The target is a thiol:disulfide interchange protein DsbD N-terminal domain-containing protein from Myxococcales.

Target sequence: MPTPTAQVQPEAPAEPSYTVDVEVPPKTMRGQEAIARVRVEPKAPWHINLDYPAKLRLQSSEAIELDATLLHKDDAERFDGEALVFSVLFTPQAKGQHSIAAEVDFAVCGDAACGPVTEAVQLAFEVGCHENDTGLC

Starting binder sequence: NLSPAEEREVERFVRAQLPKVRAKVARRGWPDTGFHLRSLFAIELRRNPARYRAQGVTFSNQAAERSLARVLAQ

The two are predicted to dock like this:
């Protein structure tokens, strides 16, 4: 016997659905400031929870100077139901292939649940040197 | 959410800052793109918190960023 389904469709808890992307410049130069972005986008019907204390944590190193190692939600370039975007200012200190390890904390909410998330990302880039650079080149 | 009057005050601030941000982008040799303008604006806002402004208008960094996005889309 078929069971009629009302307008409500209760479901088992679904996993939060989102993407986390990094945007890194195609070229960087030792000693020159550069900008990278970390972008979180929920997939419908999920949305960013604006009351959650979203943050971006970045690890410094001798090879990479960071403007800030902790960004709060009020520091975000964008923070609304459709996106969370952090802009990262950094200065590479050595040539070659490098990355910045980061963790982004946020939450997404669907119809029946909210899910806090921590995602680890790597901001990977190549560092060149100017012609007369004598540092770690 | 901001009132229409508050939105106008935020936009006035953003339009006053935009030439300064463009100049900083140019001095760094960066392309004059929305990516660089918006990102550097966000960085400058967090270095210079809006709540110390004594002009009688208080708004969040996100409100200013949203206003900049609208201005750049014009």
């Amino acid at each position: 016997m078929p069971t009629p389904t009302a307008q409500v469709q209760p479901e088992a808890p679904a996993e939060p659905s989102y993407t986390v992307d990094v945007e890194v410049p195609p070229k960087t130069m030792r000693g020159q400031e550069a900008i990278a972005r970390v972008r979180v986008e929920p997939k419908a019907p999920w949305h960013i929870n604006l009351d959650y204390p979203a943050k971006l944590r970045l690890q410094s190193s001798e090879a990479i100077e960071l403007d800030a190692t902790l960004l709060h939600k009020d520091d975000a370039e964008r923070f609304d139901g459709e996106a969370l975007v952090f802009s990262v200012l950094f200065t590479p200190q050595a040539k070659g292939q490098h990355s910045i390890a980061a963790e982004v904390d946020f939450a997404v909410c669907g119809d029946a649940a909210c899910g806090p998330v921590t995602e680890a990302v790597q901001l990977a880039f190549e560092v060149g040197c100017h012609e007369n650079d004598t540092g770690l080149c | 959410n901001l009132s229409p009057a508050e939105e106008r005050e935020v936009e006035r601030f953003v339009r006053a800052q935009l030439p300064k941000v463009r100049a900083k982008v140019a001095r760094r040799g960066w392309p004059d793109t929305g990516f660089h303008l918006r990102s550097l604006f966000a960085i400058e806002l967090r270095r210079n918190p809006a709540r110390y402004r004594a002009q009688g208008v208080t708004f969040s960094n996100q409100a200013a960023e949203r206003s900049l996005a609208r201005v750049l889309a014009q």

Nothing here has been tested at the bench: the structures and all effects on binding are a model's predictions.

## Variant 1: R47K

The replacement R47K, in the binder's second helix, ranks about the same as the starting design. Lysine keeps the positive charge on a slightly shorter side chain. The model cannot place either binder reliably on the target, so there are no trustworthy contacts to compare. The starting design remains the current lead.

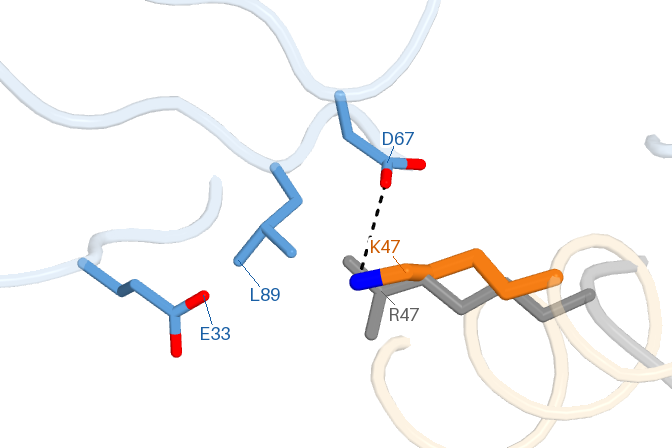
R47K near target E33, D67 and L89, with the old side chain in gray, the new one in orange and target residues in blue. In every panel, a dashed line is a polar contact in that particular model; a bond that most other predictions lack is treated as absent in the text.

## Variant 2: S39L and R46G

With S39L and R46G, both in helix 2, the binder ranks lower. A small hydroxyl gives way to a greasy branch, and a long cation to glycine, which tends to weaken helices. Either could hurt, but the placement stays uncertain and the two cannot be separated. Neither is kept.

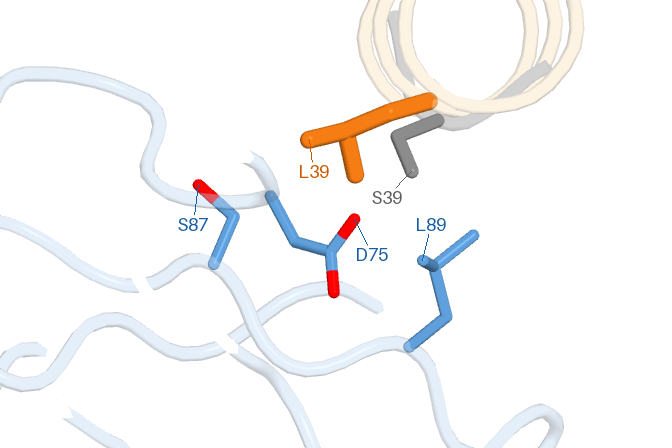
S39L with target D75, S87 and L89, the old binder overlaid on the new pose.

## Variant 3: R28Q and R47K

Pairing R28Q in helix 1 with R47K makes the binder less likely to bind, by the model. Since R47K alone made little difference, suspicion falls on losing the charge at binder position 28. There is still no dependable binding mode to check that against, and the pair is dropped.

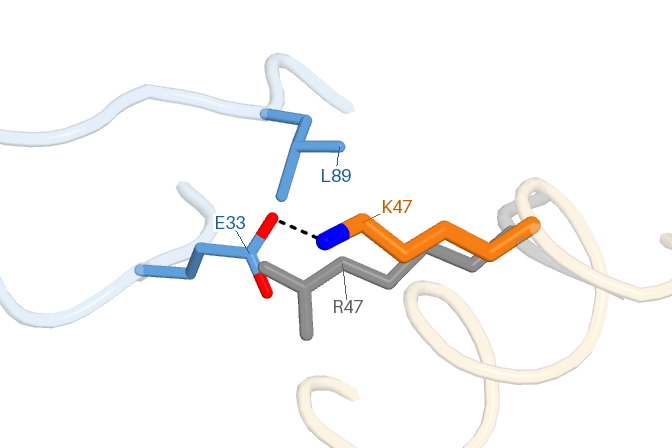
R47K with target E33 and L89, the old binder overlaid on the new pose.

## Variant 4: I43Y

I43Y ranks lower than the current lead. It puts a large, polar-tipped ring in place of a compact hydrophobic side chain on helix 2. The ring may be hard to accommodate, though with both complexes unresolved that is only a guess. Isoleucine stays.

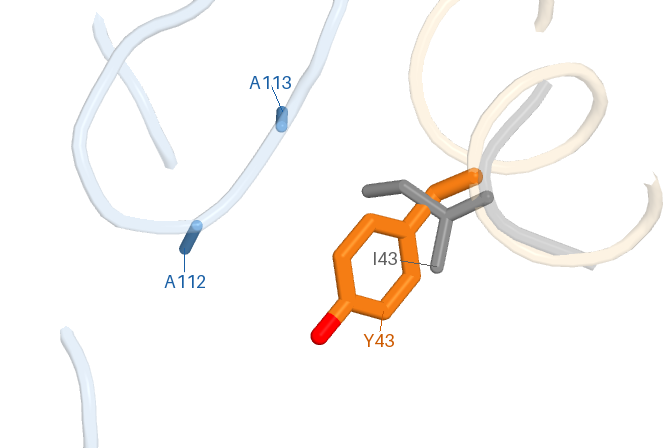
I43Y with target A112 and A113, the old binder overlaid on the new pose.

## Variant 5: S39Q and R47Y

The combination of S39Q and R47Y also ranks lower. Helix 2 gets a longer polar side chain at one position and trades a positive charge for an aromatic ring at the other. The model again settles on no clear arrangement, so contacts cannot explain the decline, and the starting design carries on.

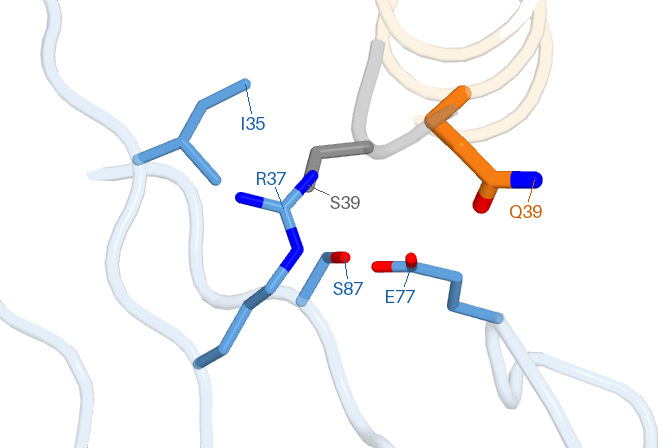
S39Q with target I35, R37, E77 and S87.

## Variant 6: E65L

E65L, in helix 3, makes the binder far more likely to bind, by the model. The complex now takes on a well-defined arrangement, with binder L65 resting against E77 on a target strand.

A glutamate in that spot would put one negative charge beside another. Leucine probably helps by removing that repulsion while offering a nonpolar surface to the carbon stem of target E77. This variant becomes the current lead.

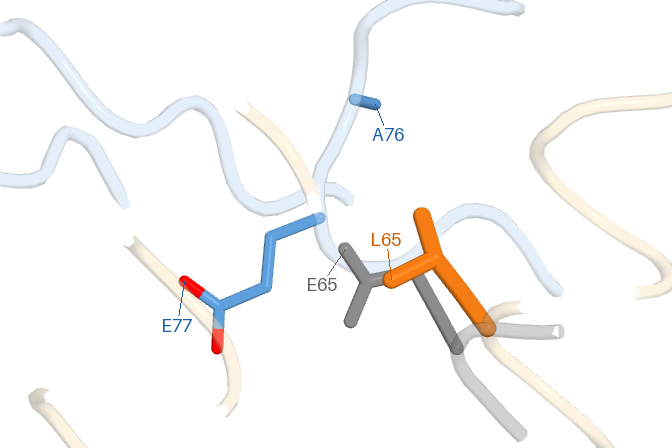
E65L with target A76 and E77.

## Variant 7: R47K

Made on the new lead, R47K leaves the ranking essentially level. Binder R47 lies against target D67 and forms a salt bridge with it, whereas lysine only grazes target D67 and L89. Losing the bridge costs little, which suggests it is not one the interface depends on. Arginine is retained.

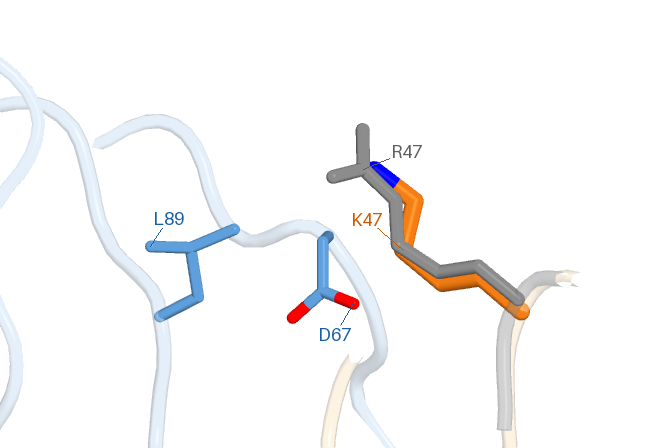
R47K with target D67 and L89.

## Variant 8: R38D

R38D in helix 2 ranks far lower. Binder R38 leans on target E77 and forms a salt bridge with it, despite the nearby positive charge of target R37. Aspartate still touches E77, but now presents a like charge to it.

The binder's S39 and the backbone of its F35 gain hydrogen bonds to target R37, yet these do not make up the loss. Turning attraction to E77 into repulsion is the likely cause, and R38 stays.

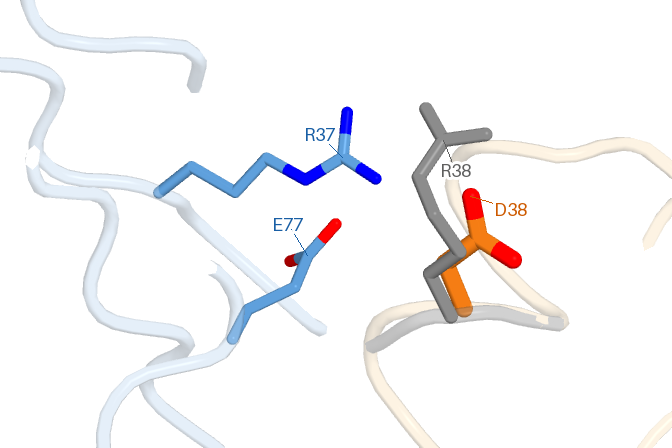
R38D with target R37 and E77.

## Variant 9: R28I

With R28I, the binder is far less likely to bind, by the model. R28 reaches from binder helix 1 to form a salt bridge with E33 in a target loop. Isoleucine cannot do that, and the model is no longer sure where the binder sits. Together with the earlier result for the pair containing R28Q, this suggests the bridge is an anchor. The replacement is discarded.

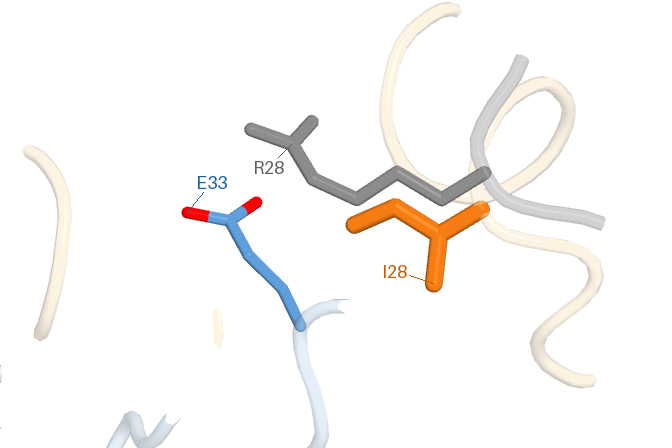
R28I with target E33.

## Variant 10: Y52F

Y52F, which removes a hydroxyl from a ring on helix 2, ranks higher. Neither side chain makes a consistent contact with the target, so the interface does not explain the gain. Phenylalanine may suit the binder's own packing better. It joins E65L in the current lead.

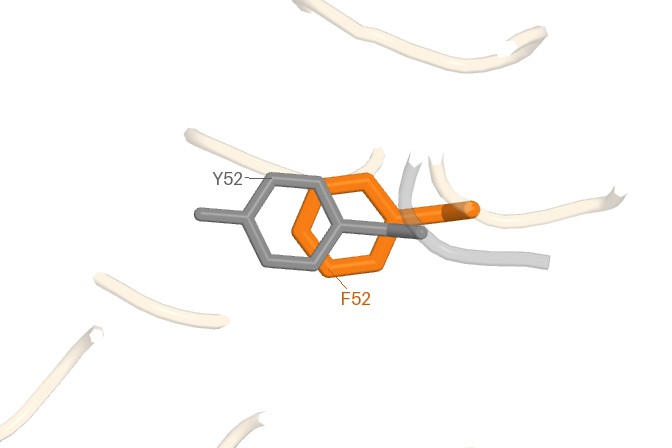
Y52F, with no target residue close enough to draw.

## Variant 11: S39A and R47K

Together, S39A and R47K rank far lower. In the lead, binder S39 nestles against target I35 and hydrogen bonds to target E77 and S87, while binder R47 pairs with target D67. The variant has no reliable placement at all.

R47K alone was tolerated on earlier leads, so S39A is the likelier cause, although it is not tested by itself. Alanine lacks the hydroxyl that those hydrogen bonds need. Neither replacement is carried forward.

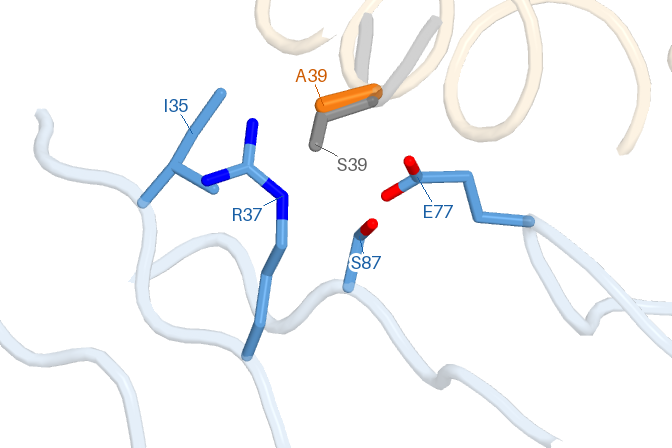
S39A with target I35, R37, E77 and S87, the variant overlaid on the earlier design's pose.

## Variant 12: F35A and R47N

F35A with R47N leaves the binder far less likely to bind, by the model. The ring of binder F35, on helix 2, lies against target R37, a good partner for an aromatic face. Alanine removes that ring, and asparagine removes the charge that pairs with target D67. The predicted binding mode becomes uncertain.

Since the D67 bridge was dispensable before, the missing ring is a plausible explanation, but this pair cannot establish it. The lead is unchanged.

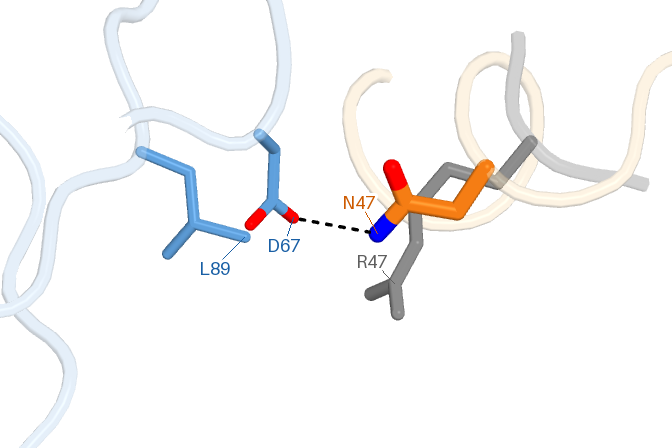
R47N with target D67 and L89.

## Variant 13: H36Y and P49L

The variant carrying H36Y and P49L, both in helix 2, ranks higher. Binder H36 has no persistent target contact, and tyrosine only brushes target I35. Position 49 stays clear of the target as either proline or leucine. Elsewhere, binder N61 loses a hydrogen bond to the backbone of target D74.

These contacts hardly account for the gain. Tyrosine may add a little hydrophobic coverage, and replacing proline may steady the helix, but neither can be credited separately. Both enter the current lead.

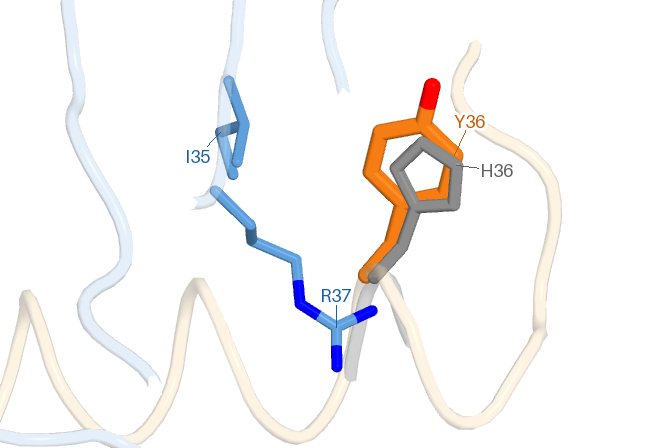
H36Y with target I35 and R37.

## Variant 14: R47Q

R47Q ranks about even with the current lead. Arginine's salt bridge to target D67 gives way to a glutamine that sits against the same residue and hydrogen bonds to it. As with lysine, the bridge appears optional, and here a neutral polar side chain serves about as well. The lead keeps R47.

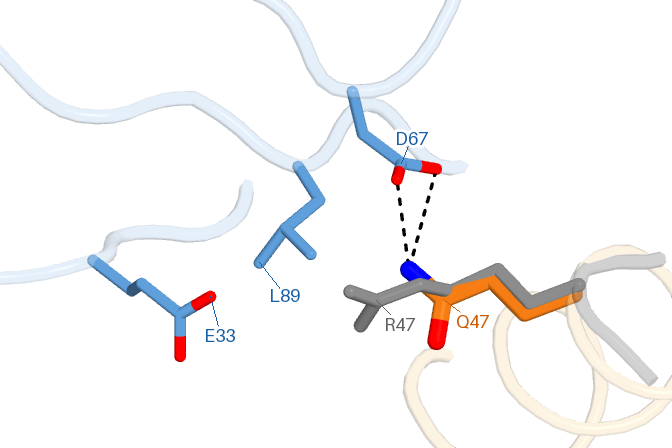
R47Q with target E33, D67 and L89.

## Variant 15: Q62E

Q62E, in helix 3, ranks far lower. Binder Q62 hydrogen bonds to the backbone of target K73 and A76. Glutamate loses those bonds and brings a negative charge close to target D74.

The two side chains are nearly the same shape, but only glutamine has an amide that can donate hydrogen bonds to backbone carbonyls. Lost bonding and new repulsion probably both contribute, and Q62 stays.

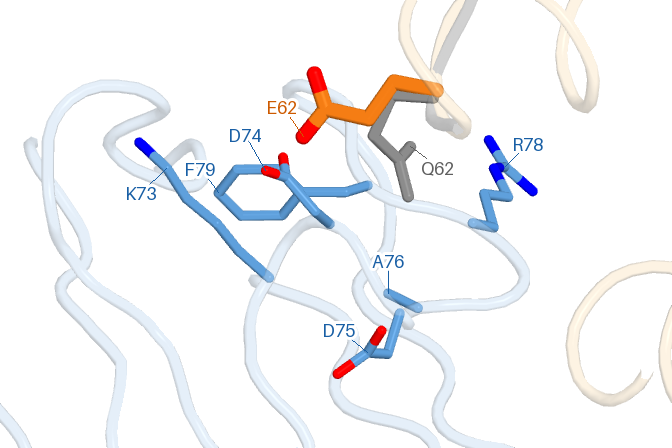
Q62E with target K73, D74, D75, A76, R78 and F79.

## Variant 16: L40Y

With L40Y in helix 2, the binder is about as likely to bind as before, by the model. Leucine and tyrosine both just skim target I35. The binder's S39 and F35 backbone gain hydrogen bonds to target R37, while its F35 loses contact with target I35. These shifts may offset one another, and L40 is retained.

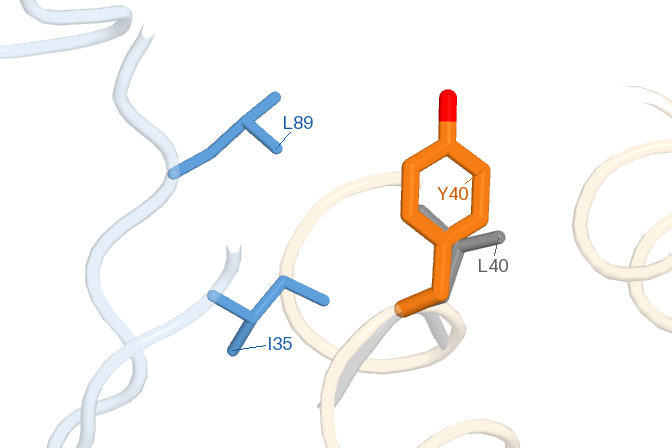
L40Y with target I35 and L89.

## What this target wants from a binder

The best design is variant 13, which carries H36Y, P49L, Y52F and E65L. It ranks far higher than the start and has a confidently predicted interface.

Final binder sequence: NLSPAEEREVERFVRAQLPKVRAKVARRGWPDTGFYLRSLFAIELRRNLARFRAQGVTFSNQAALRSLARVLAQ

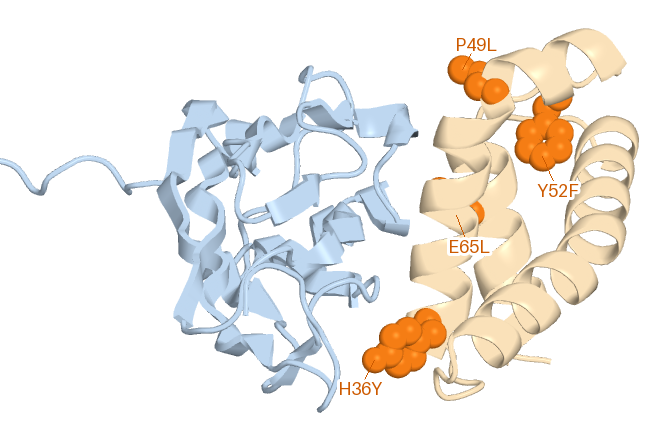
The whole final complex, with the target in pale blue, the binder in pale orange and side chains that differ from the start as orange spheres.

Above all, the predictions favor meeting target E77 with suitable partners: a positive R38, a small hydrogen-bonding S39 that also reaches target S87, and a nonpolar L65, with binder A42 close alongside. They also favor arginine at binder position 28 for target E33, and a neutral amide at position 62 for the backbone of target K73 and A76.

The modelled hydrophobic contacts center on target I35, which binder W30, F35 and I43 cover, with F35 extending to target R37 and I43 to target L89. Binder R46 pairs with target D67 and lies along target L71 and D75. These residues look worth preserving, though the evidence for each is less direct.

There is more freedom at binder position 47, where lysine or glutamine ranks like arginine, and at position 40, which accepts tyrosine. Positions with little or no target contact deserve attention too, as Y52F and the H36Y and P49L pair show.

The predictions argue against removing the charge at binder position 28, enlarging I43 to tyrosine and, less certainly, stripping the S39 hydroxyl or the F35 ring. Most clearly, they disfavor acidic side chains at binder positions 38, 62 and 65, which face the target's own acidic D74 and E77.